Designing a helical minibinder against UPF0122 protein FYJ64_05085

An aspartate on the target's first helix sits at the centre of this site, with hydrophobic side chains on one side and more acidic residues on the other. The target is UPF0122 protein FYJ64_05085 from Eubacteriales, possibly just one domain of it. All structures and outcomes here are computed predictions rather than laboratory measurements.

Target: MNEIAKESLLFDFYGSLLTDKKRRVMELYHEEDLSLAEIAENFGISRAAVHDSLKSAERQLAEYERKLGMVAHMTALRSTCGQALGVVAELAEDCGENPLMQKKLAELRKLLGELERA

Starting binder: MLSPEERRRRLRERYRWWYNRRRYRTRKYEKVKDREGPEAREQAEAYLQLIEWAEQRMEAIKRLL

The predicted pose of the binder on its target:
Amino acid sequence: MNEIAKESLLFDFYGSLLTDKKRRVMELYHEEDLSLAEIAENFGISRAAVHDSLKSAERQLAEYERKLGMVAHMTALRSTCGQALGVVAELAEDCGENPLMQKKLAELRKLLGELERA
Amino acid sequence: MLSPEERRRRLRERYRWWYNRRRYRTRKYEKVKDREGPEAREQAEAYLQLIEWAEQRMEAIKRLL
């Protein structure tokens, strides 16, 4: 898993467990690309306090993942579904224009898509 | 126990949150999509996956409203 995707998913899964202030600081810094100085001005606090808030939030998100593993679970599920979809694609190509087989493979593709999004 | 009105308000708030995340991720993707190299390609793929994830969350909430 790419580190960018991992950090974003941590925030997706656990960001609601942060205080409103920490969550907003994280959004401004990582998503809106504000500098520490700009964020500090918005909140009326020092740049050091903003930095401390970011580090505290990041540590909390990492600790939640260490205990709960929701990002790791979703990543593994999506990886397995992707492999299964690859096999389905190979079978679809191998069976040619067999209408019954093509219909069953389409049903499997749909089921794997639903599982991945569950 | 939440009233139906309060539950709906929280769902709409959650929907808007995911909408903003999709918007931010799209902006990040646009910055990297035309760069060459394996690192840029990996970043672009990561943001596309994150966009799709946000869209899936929005759709799930929409079904509950």
């Amino acid at each position: 898993m790419n580190e960018i995707a991992k950090e974003s998913l941590l925030f997706d899964f656990y960001g609601s467990l942060l205080t409103d202030k920490k969550r907003r600081v994280m959004e401004l810094y990582h998503e809106e690309d504000l500098s520490l100085a700009e964020i500090a001005e918005n909140f009326g606090i020092s740049r050091a306090a903003v930095h401390d808030s970011l580090k505290s939030a990041e540590r909390q998100l990492a600790e939640y993942e260490r205990k709960l593993g929701m990002v790791a679970h979703m990543t593994a599920l999506r990886s397995t579904c992707g492999q299964a979809l690859g096999v389905v694609a190979e079978l679809a190509e191998d069976c040619g224009e067999n209408p019954l087989m093509q219909k069953k493979l389409a049903e499997l593709r749909k089921l794997l898509g639903e599982l991945e999004r569950a | 126990m939440l009233s139906p009105e309060e539950r709906r308000r929280r769902l709409r708030e959650r929907y808007r949150w995911w909408y903003n995340r999709r918007r931010y991720r799209t902006r990040k993707y646009e910055k990297v999509k035309d760069r060459e190299g394996p690192e840029a390609r990996e970043q672009a793929e990561a943001y596309l996956q994150l966009i799709e994830w946000a869209e899936q969350r929005m759709e799930a909430i929409k079904r509950l409203l």

The aspartate is target D12. The 65-residue binder sets its first helix against D12 and the acidic stretch from E31 to D33. Its second helix runs from target N2 and I4, past L9 and F13, to R78 and R117. All swaps are in the binder.

Step 1. R25Y replaces a first-helix arginine that forms a salt bridge with target D12. The variant is a weaker predicted binder than the starting design, and it cannot be placed reliably on the target. Tyrosine has no charge to offer the aspartate, which probably accounts for the loss.

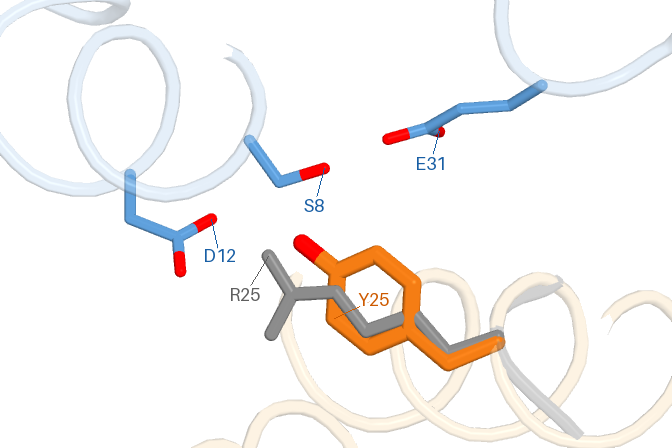
R25Y laid onto the earlier pose near target S8, D12 and E31, with the old side chain gray, the new one orange and target residues blue. Here and below, any dashes link polar atoms that lie close in one sampled model; a bond that most other predictions lack is treated as absent in the text.

Step 2. W17Y/R21Y/Y47W changes the binder's W17, which lies against target F11 and D12, its R21, paired with target E31, and its Y47, which rests on target I4. The variant performs worse than the start in the prediction and has no dependable pose. Losing the salt bridge is a plausible cause, but either ring change could also contribute.

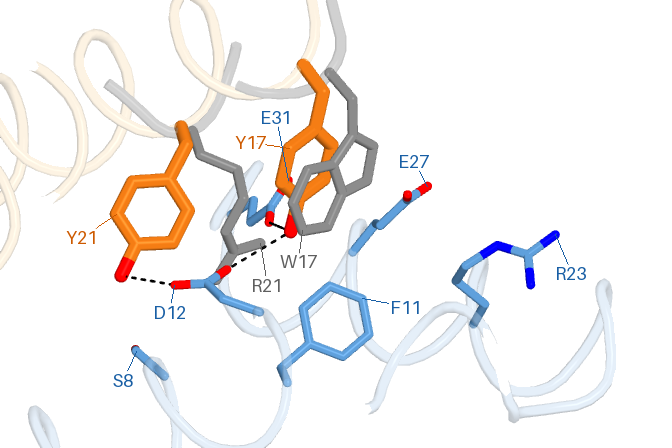
W17Y and R21Y with target S8, F11, D12, R23, E27 and E31.

Step 3. R21H/E42R/Y47I again alters the partners of target E31 and I4, and reverses the charge of binder E42, which grazes target N2. The combination is predicted to disfavor binding, leaving the binder's position uncertain. Histidine is shorter than arginine and mostly neutral, so it likely pairs poorly with E31, though its share of the loss is unknown.

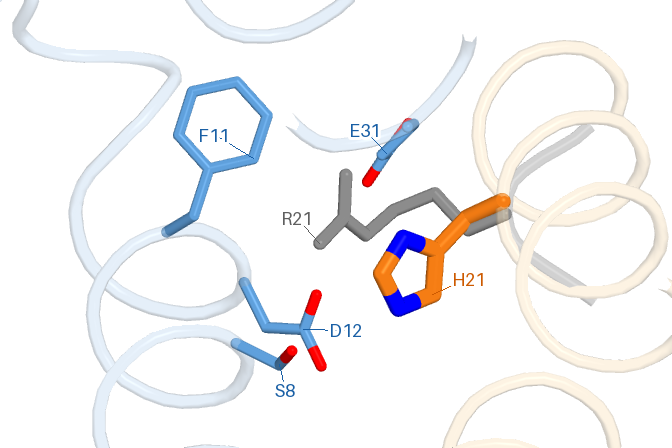
R21H laid onto the earlier pose, with target S8, F11, D12 and E31.

Step 4. K28I/A46S/L50M acts on both helices. Binder K28 bonds to the backbone of target H30 and pairs with D33, A46 touches target N2, and L50 lies across target A5, S8 and L9. The result is a weaker modelled binder with no settled pose. Isoleucine cannot make lysine's polar bonds, and methionine is more flexible than leucine, but these possible costs cannot be separated.

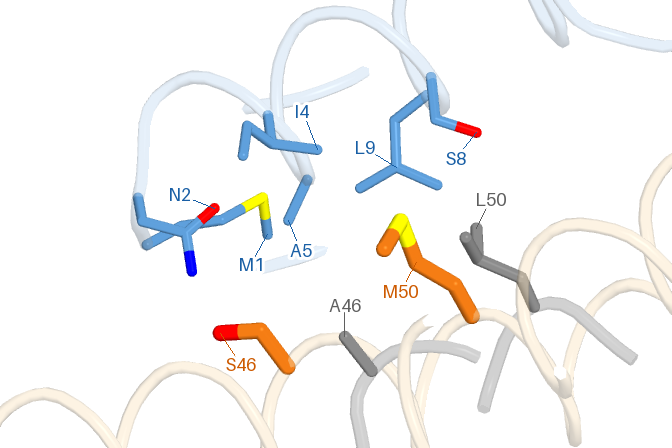
L50M and A46S with target M1, N2, I4, A5, S8 and L9.

Step 5. Y47V shrinks the second-helix residue that rests on target I4. In the computation it performs worse than the start, and no trustworthy complex emerges. Valine may be too short to reach I4, and it suits helices poorly. Tryptophan and isoleucine also appeared here in losing variants, so hydrophobicity alone may not be enough.

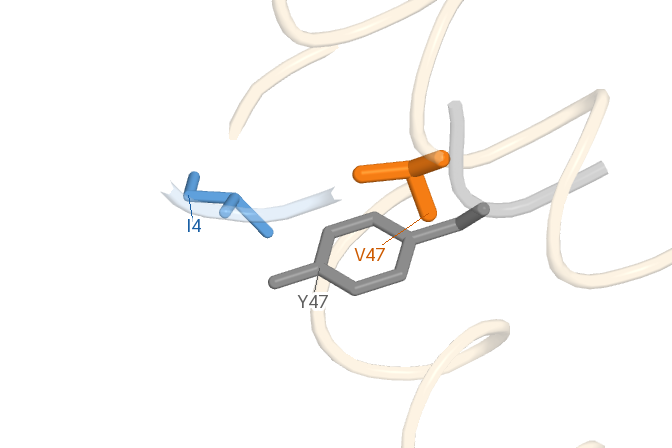
Y47V beside target I4.

Step 6. R25F/E42I/A46M puts hydrophobic residues in place of the arginine paired with target D12 and the two residues near target N2. The set is expected to disfavor binding, and the pose is again unresolved. As in step 1, an uncharged ring at position 25 cannot keep the salt bridge, which could be explanation enough.

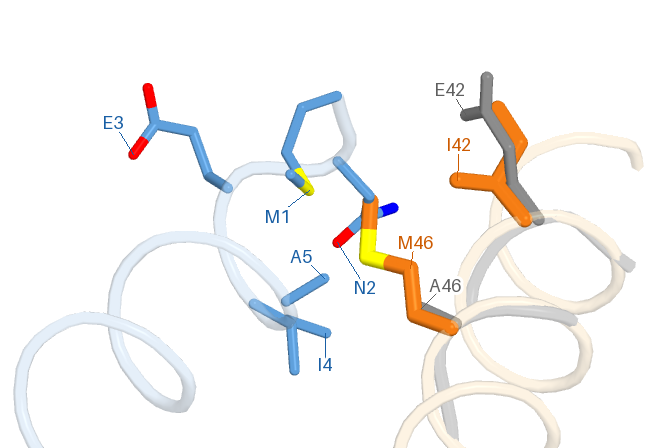
A46M and E42I laid onto the earlier pose, with target M1, N2, E3, I4 and A5.

Step 7. R21I changes only the first-helix arginine paired with target E31. This is a weaker predicted binder, with no reliable placement. Together with the tyrosine and histidine variants, it suggests that position 21 needs a long, positive side chain facing the acidic surface.

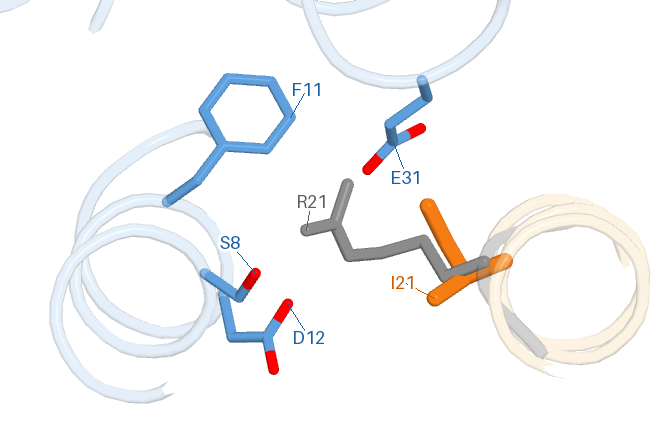
R21I laid onto the earlier pose, with target S8, F11, D12 and E31.

Step 8. A46T enlarges the second-helix alanine that touches target N2. The variant is predicted to perform better than the start and becomes the best design so far. T46 hydrogen-bonds to N2 and lies against target I4 and A5, while binder L50 loses touch with A5. Threonine seems to suit this mixed patch by offering both a hydroxyl and a methyl group. The serine and methionine tried earlier each offer only one kind of chemistry, though both came with other swaps.

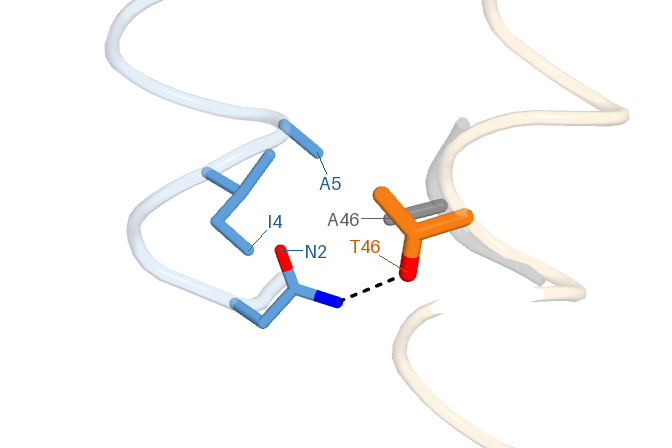
A46T with target N2, I4 and A5.

Step 9. Y24F removes the hydroxyl from a first-helix ring that, in the best design so far, leans on target E31. The swap is binding-neutral in the model and is not kept. F24 lies against both E31 and E32, so the ring appears to do the work here.

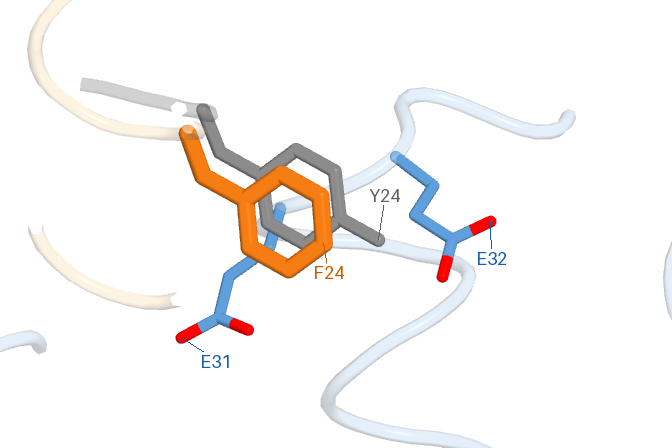
Y24F with target E31 and E32.

Step 10. W18F trims a first-helix ring that contacts target D12. The variant is a stronger predicted binder, and the swap joins A46T in the best design so far. F18 still touches D12, while binder W17 gains contact with target R23 and L50 recovers target A5. The smaller ring may let the helices settle more closely.

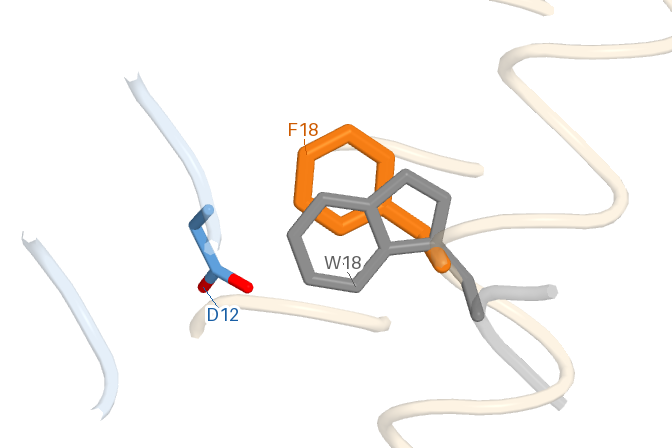
W18F beside target D12.

Step 11. Y24F/Q49G/A60K revisits Y24, which now lies against target E31 and E32 and hydrogen-bonds to E32. Binder Q49 and A60, on the second helix, have no lasting target contact. In the prediction this variant performs far better than the best design so far, and all three swaps are carried forward. F24 keeps the packing without the hydrogen bond, G49 makes no steady contact, K60 just brushes target R117 and A118, and binder W17 gains a hydrogen bond to D12. These modest changes do not explain so large a gain, and no single swap can claim it.

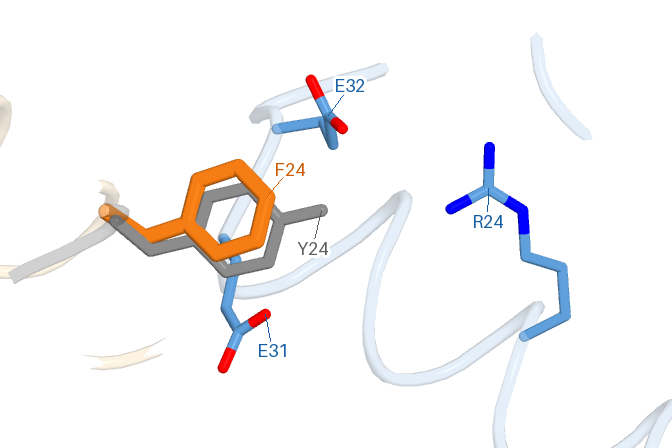
Y24F with target R24, E31 and E32.

Step 12. M1G/N20K/Q56E changes two binder residues without steady target contacts, plus Q56, which hydrogen-bonds to target R78 and rests on R117. The combination is predicted to disfavor binding and is dropped. K20 pairs with target E27 but sits near the like charge of target R24, and E56 pairs with R78 while still touching R117. Hydrogen bonds from binder W17 to D12 and from K28 to the H30 backbone disappear, as does the contact of Q43 with I4. These losses may outweigh the new salt bridges.

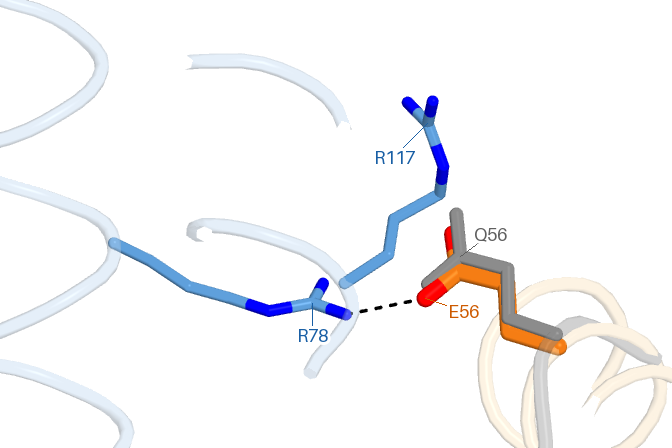
Q56E with target R78 and R117.

Step 13. W53F alters the second-helix tryptophan that nestles among target L9, F13, M74 and R78 and hydrogen-bonds to D12. The variant is a far weaker predicted binder than the best design so far. F53 touches the same residues but cannot donate a hydrogen bond, and binder W17 loses its bond to D12 too. The pocket probably needs both the bulk of the indole and its NH.

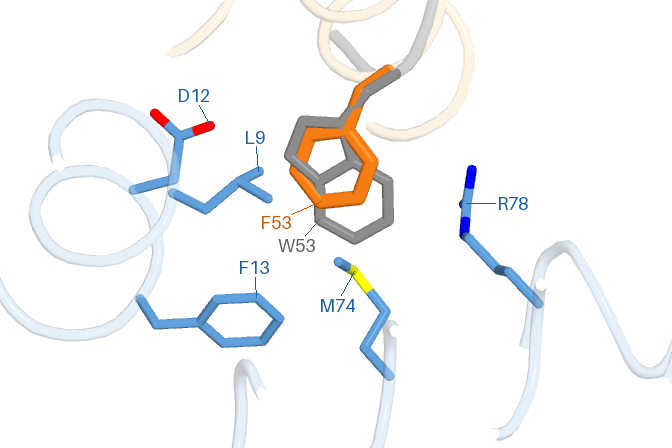
W53F with target L9, D12, F13, M74 and R78.

Step 14. N20K, now alone, puts a charge at a first-helix position with no steady target contact. Its computed performance is on par with the best design so far, which stands. K20 forms a salt bridge with target E27, but an exposed ion pair may barely repay the cost of displacing water.

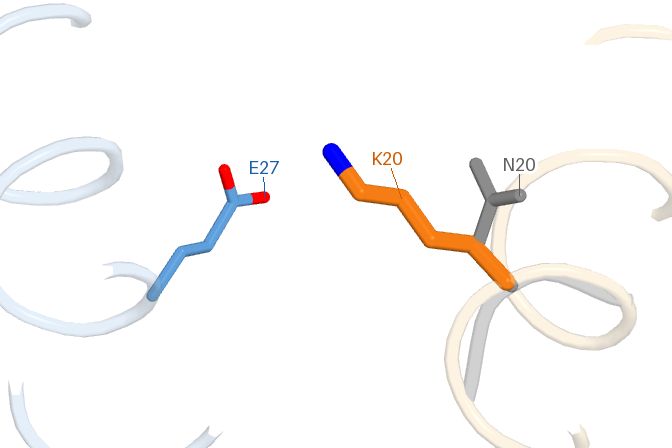
N20K beside target E27.

Step 15. R16E reverses a first-helix charge that has no regular partner on the target. The swap is predicted to be binding-neutral and is not adopted. E16 finds no partner either, which likely explains why its charge matters so little.

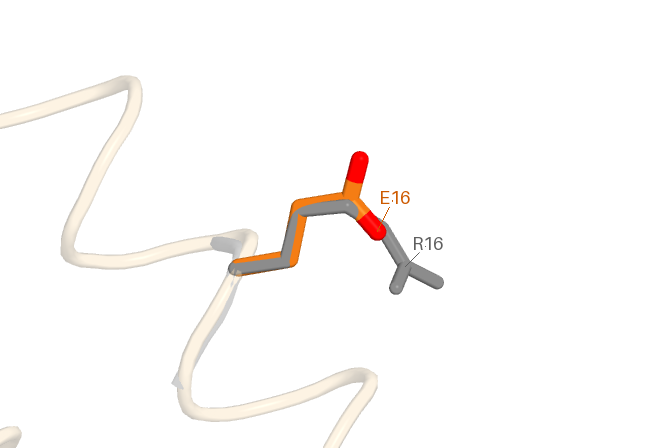
R16E, with no target residue close enough to be drawn.

Step 16. R21K/R25K/Q56E changes binder R21, now paired with target E27 and E31, R25, paired with target D12, and Q56, beside target R78 and R117. The variant is a far weaker modelled binder. Both lysines keep the salt bridges, K21 also touches F11 and D12, and K25 bonds to S8. E56 pairs with R78 but leaves R117. Around D12, binder F18 loses contact, W17 bonds to the backbone instead of the side chain, and R14 moves its backbone bond to F13. Arginine's broad, flat end may hold this arrangement in a way that charge alone cannot.

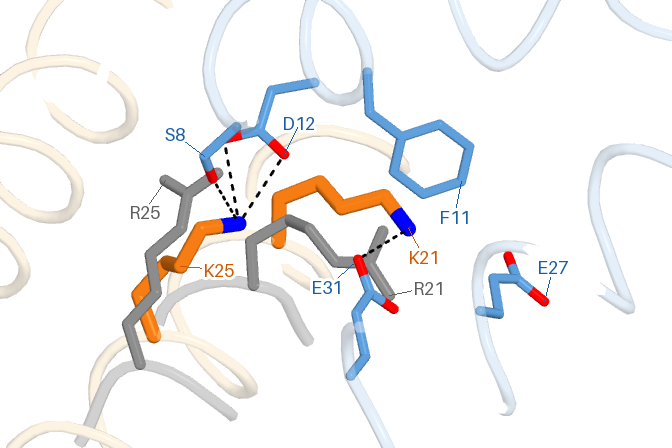
R21K and R25K with target S8, F11, D12, E27 and E31.

Step 17. Q56E alone changes the glutamine that bonds to target R78 and rests on R117. It performs on par with the best design so far in the prediction and is not kept. E56 trades the hydrogen bond for a salt bridge and stays on R117, while binder Q43 slips off I4. By inference, step 16 suffered mainly from one or both lysines, and step 12 from M1G or from combining its swaps.

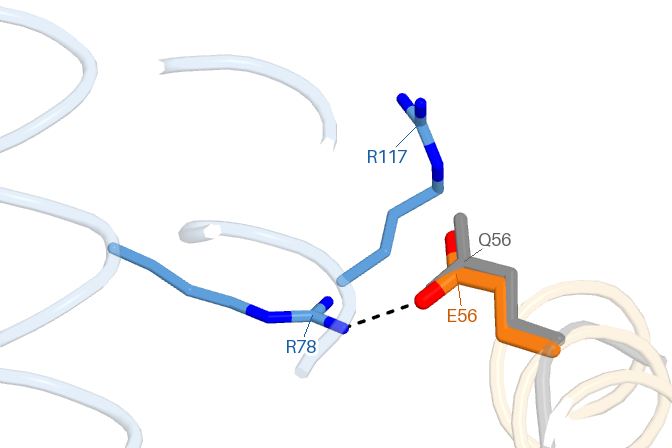
Q56E on its own, with target R78 and R117.

Step 18. F24R/R27Q/R57K changes the ring on target E31 and E32, an arginine currently without a steady contact, and the arginine that bonds to the backbone of target R117 and A118. The set is predicted to disfavor binding strongly. Binder R24 touches E31 without forming a salt bridge, Q27 has no partner, and K57 only grazes A118. Binder R14 and W17 let go of D12, and R21 picks up target S8 and F11. Losing the ring or the backbone bonds may shift the whole binder, but the swaps are not tested separately.

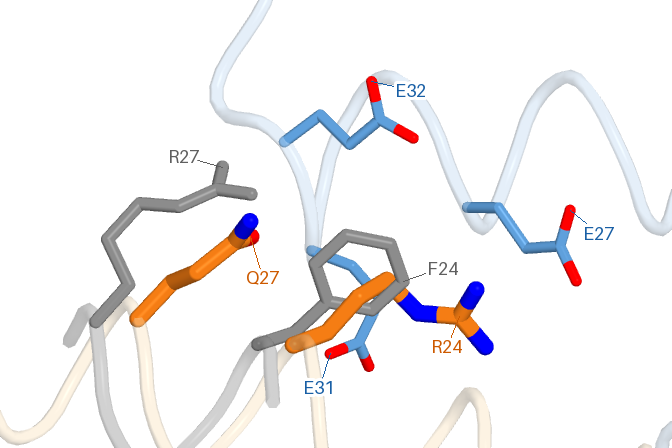
F24R and R27Q with target E27, E31 and E32.

The best design overall comes from step 11 and carries W18F/Y24F/A46T/Q49G/A60K. It is predicted to bind far better than the start, with a confidently modelled interface.

Final binder: MLSPEERRRRLRERYRWFYNRRRFRTRKYEKVKDREGPEAREQAETYLGLIEWAEQRMEKIKRLL

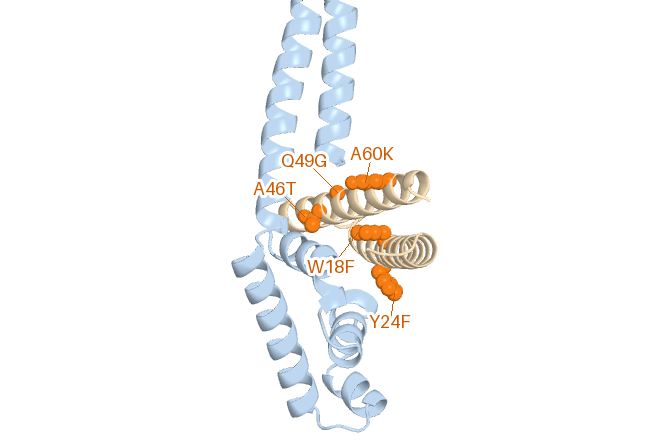
The final complex, with the target pale blue, the binder pale orange and side chains that differ from the start as orange spheres.

The predictions favor a binder that surrounds target D12, with W53 filling the neighboring hydrophobic pocket and donating a hydrogen bond, R25 supplying a salt bridge, and W17 and the smaller F18 packing alongside. On the acidic side they favor arginine at binder position 21 and an aromatic ring at 24, with K28 and K31 reaching target D33. Near the target's N terminus they favor threonine at 46 and tyrosine at 47. L50 on target L9 and R57 on the target's C-terminal backbone complete the interface, though neither is tested alone.

The models argue against uncharged residues at binder positions 21 or 25, lysines at both together, a smaller ring at 53 and valine at 47. Extra salt bridges from positions 20 or 56 bring no predicted gain, so the network around target D12 is the first thing to protect.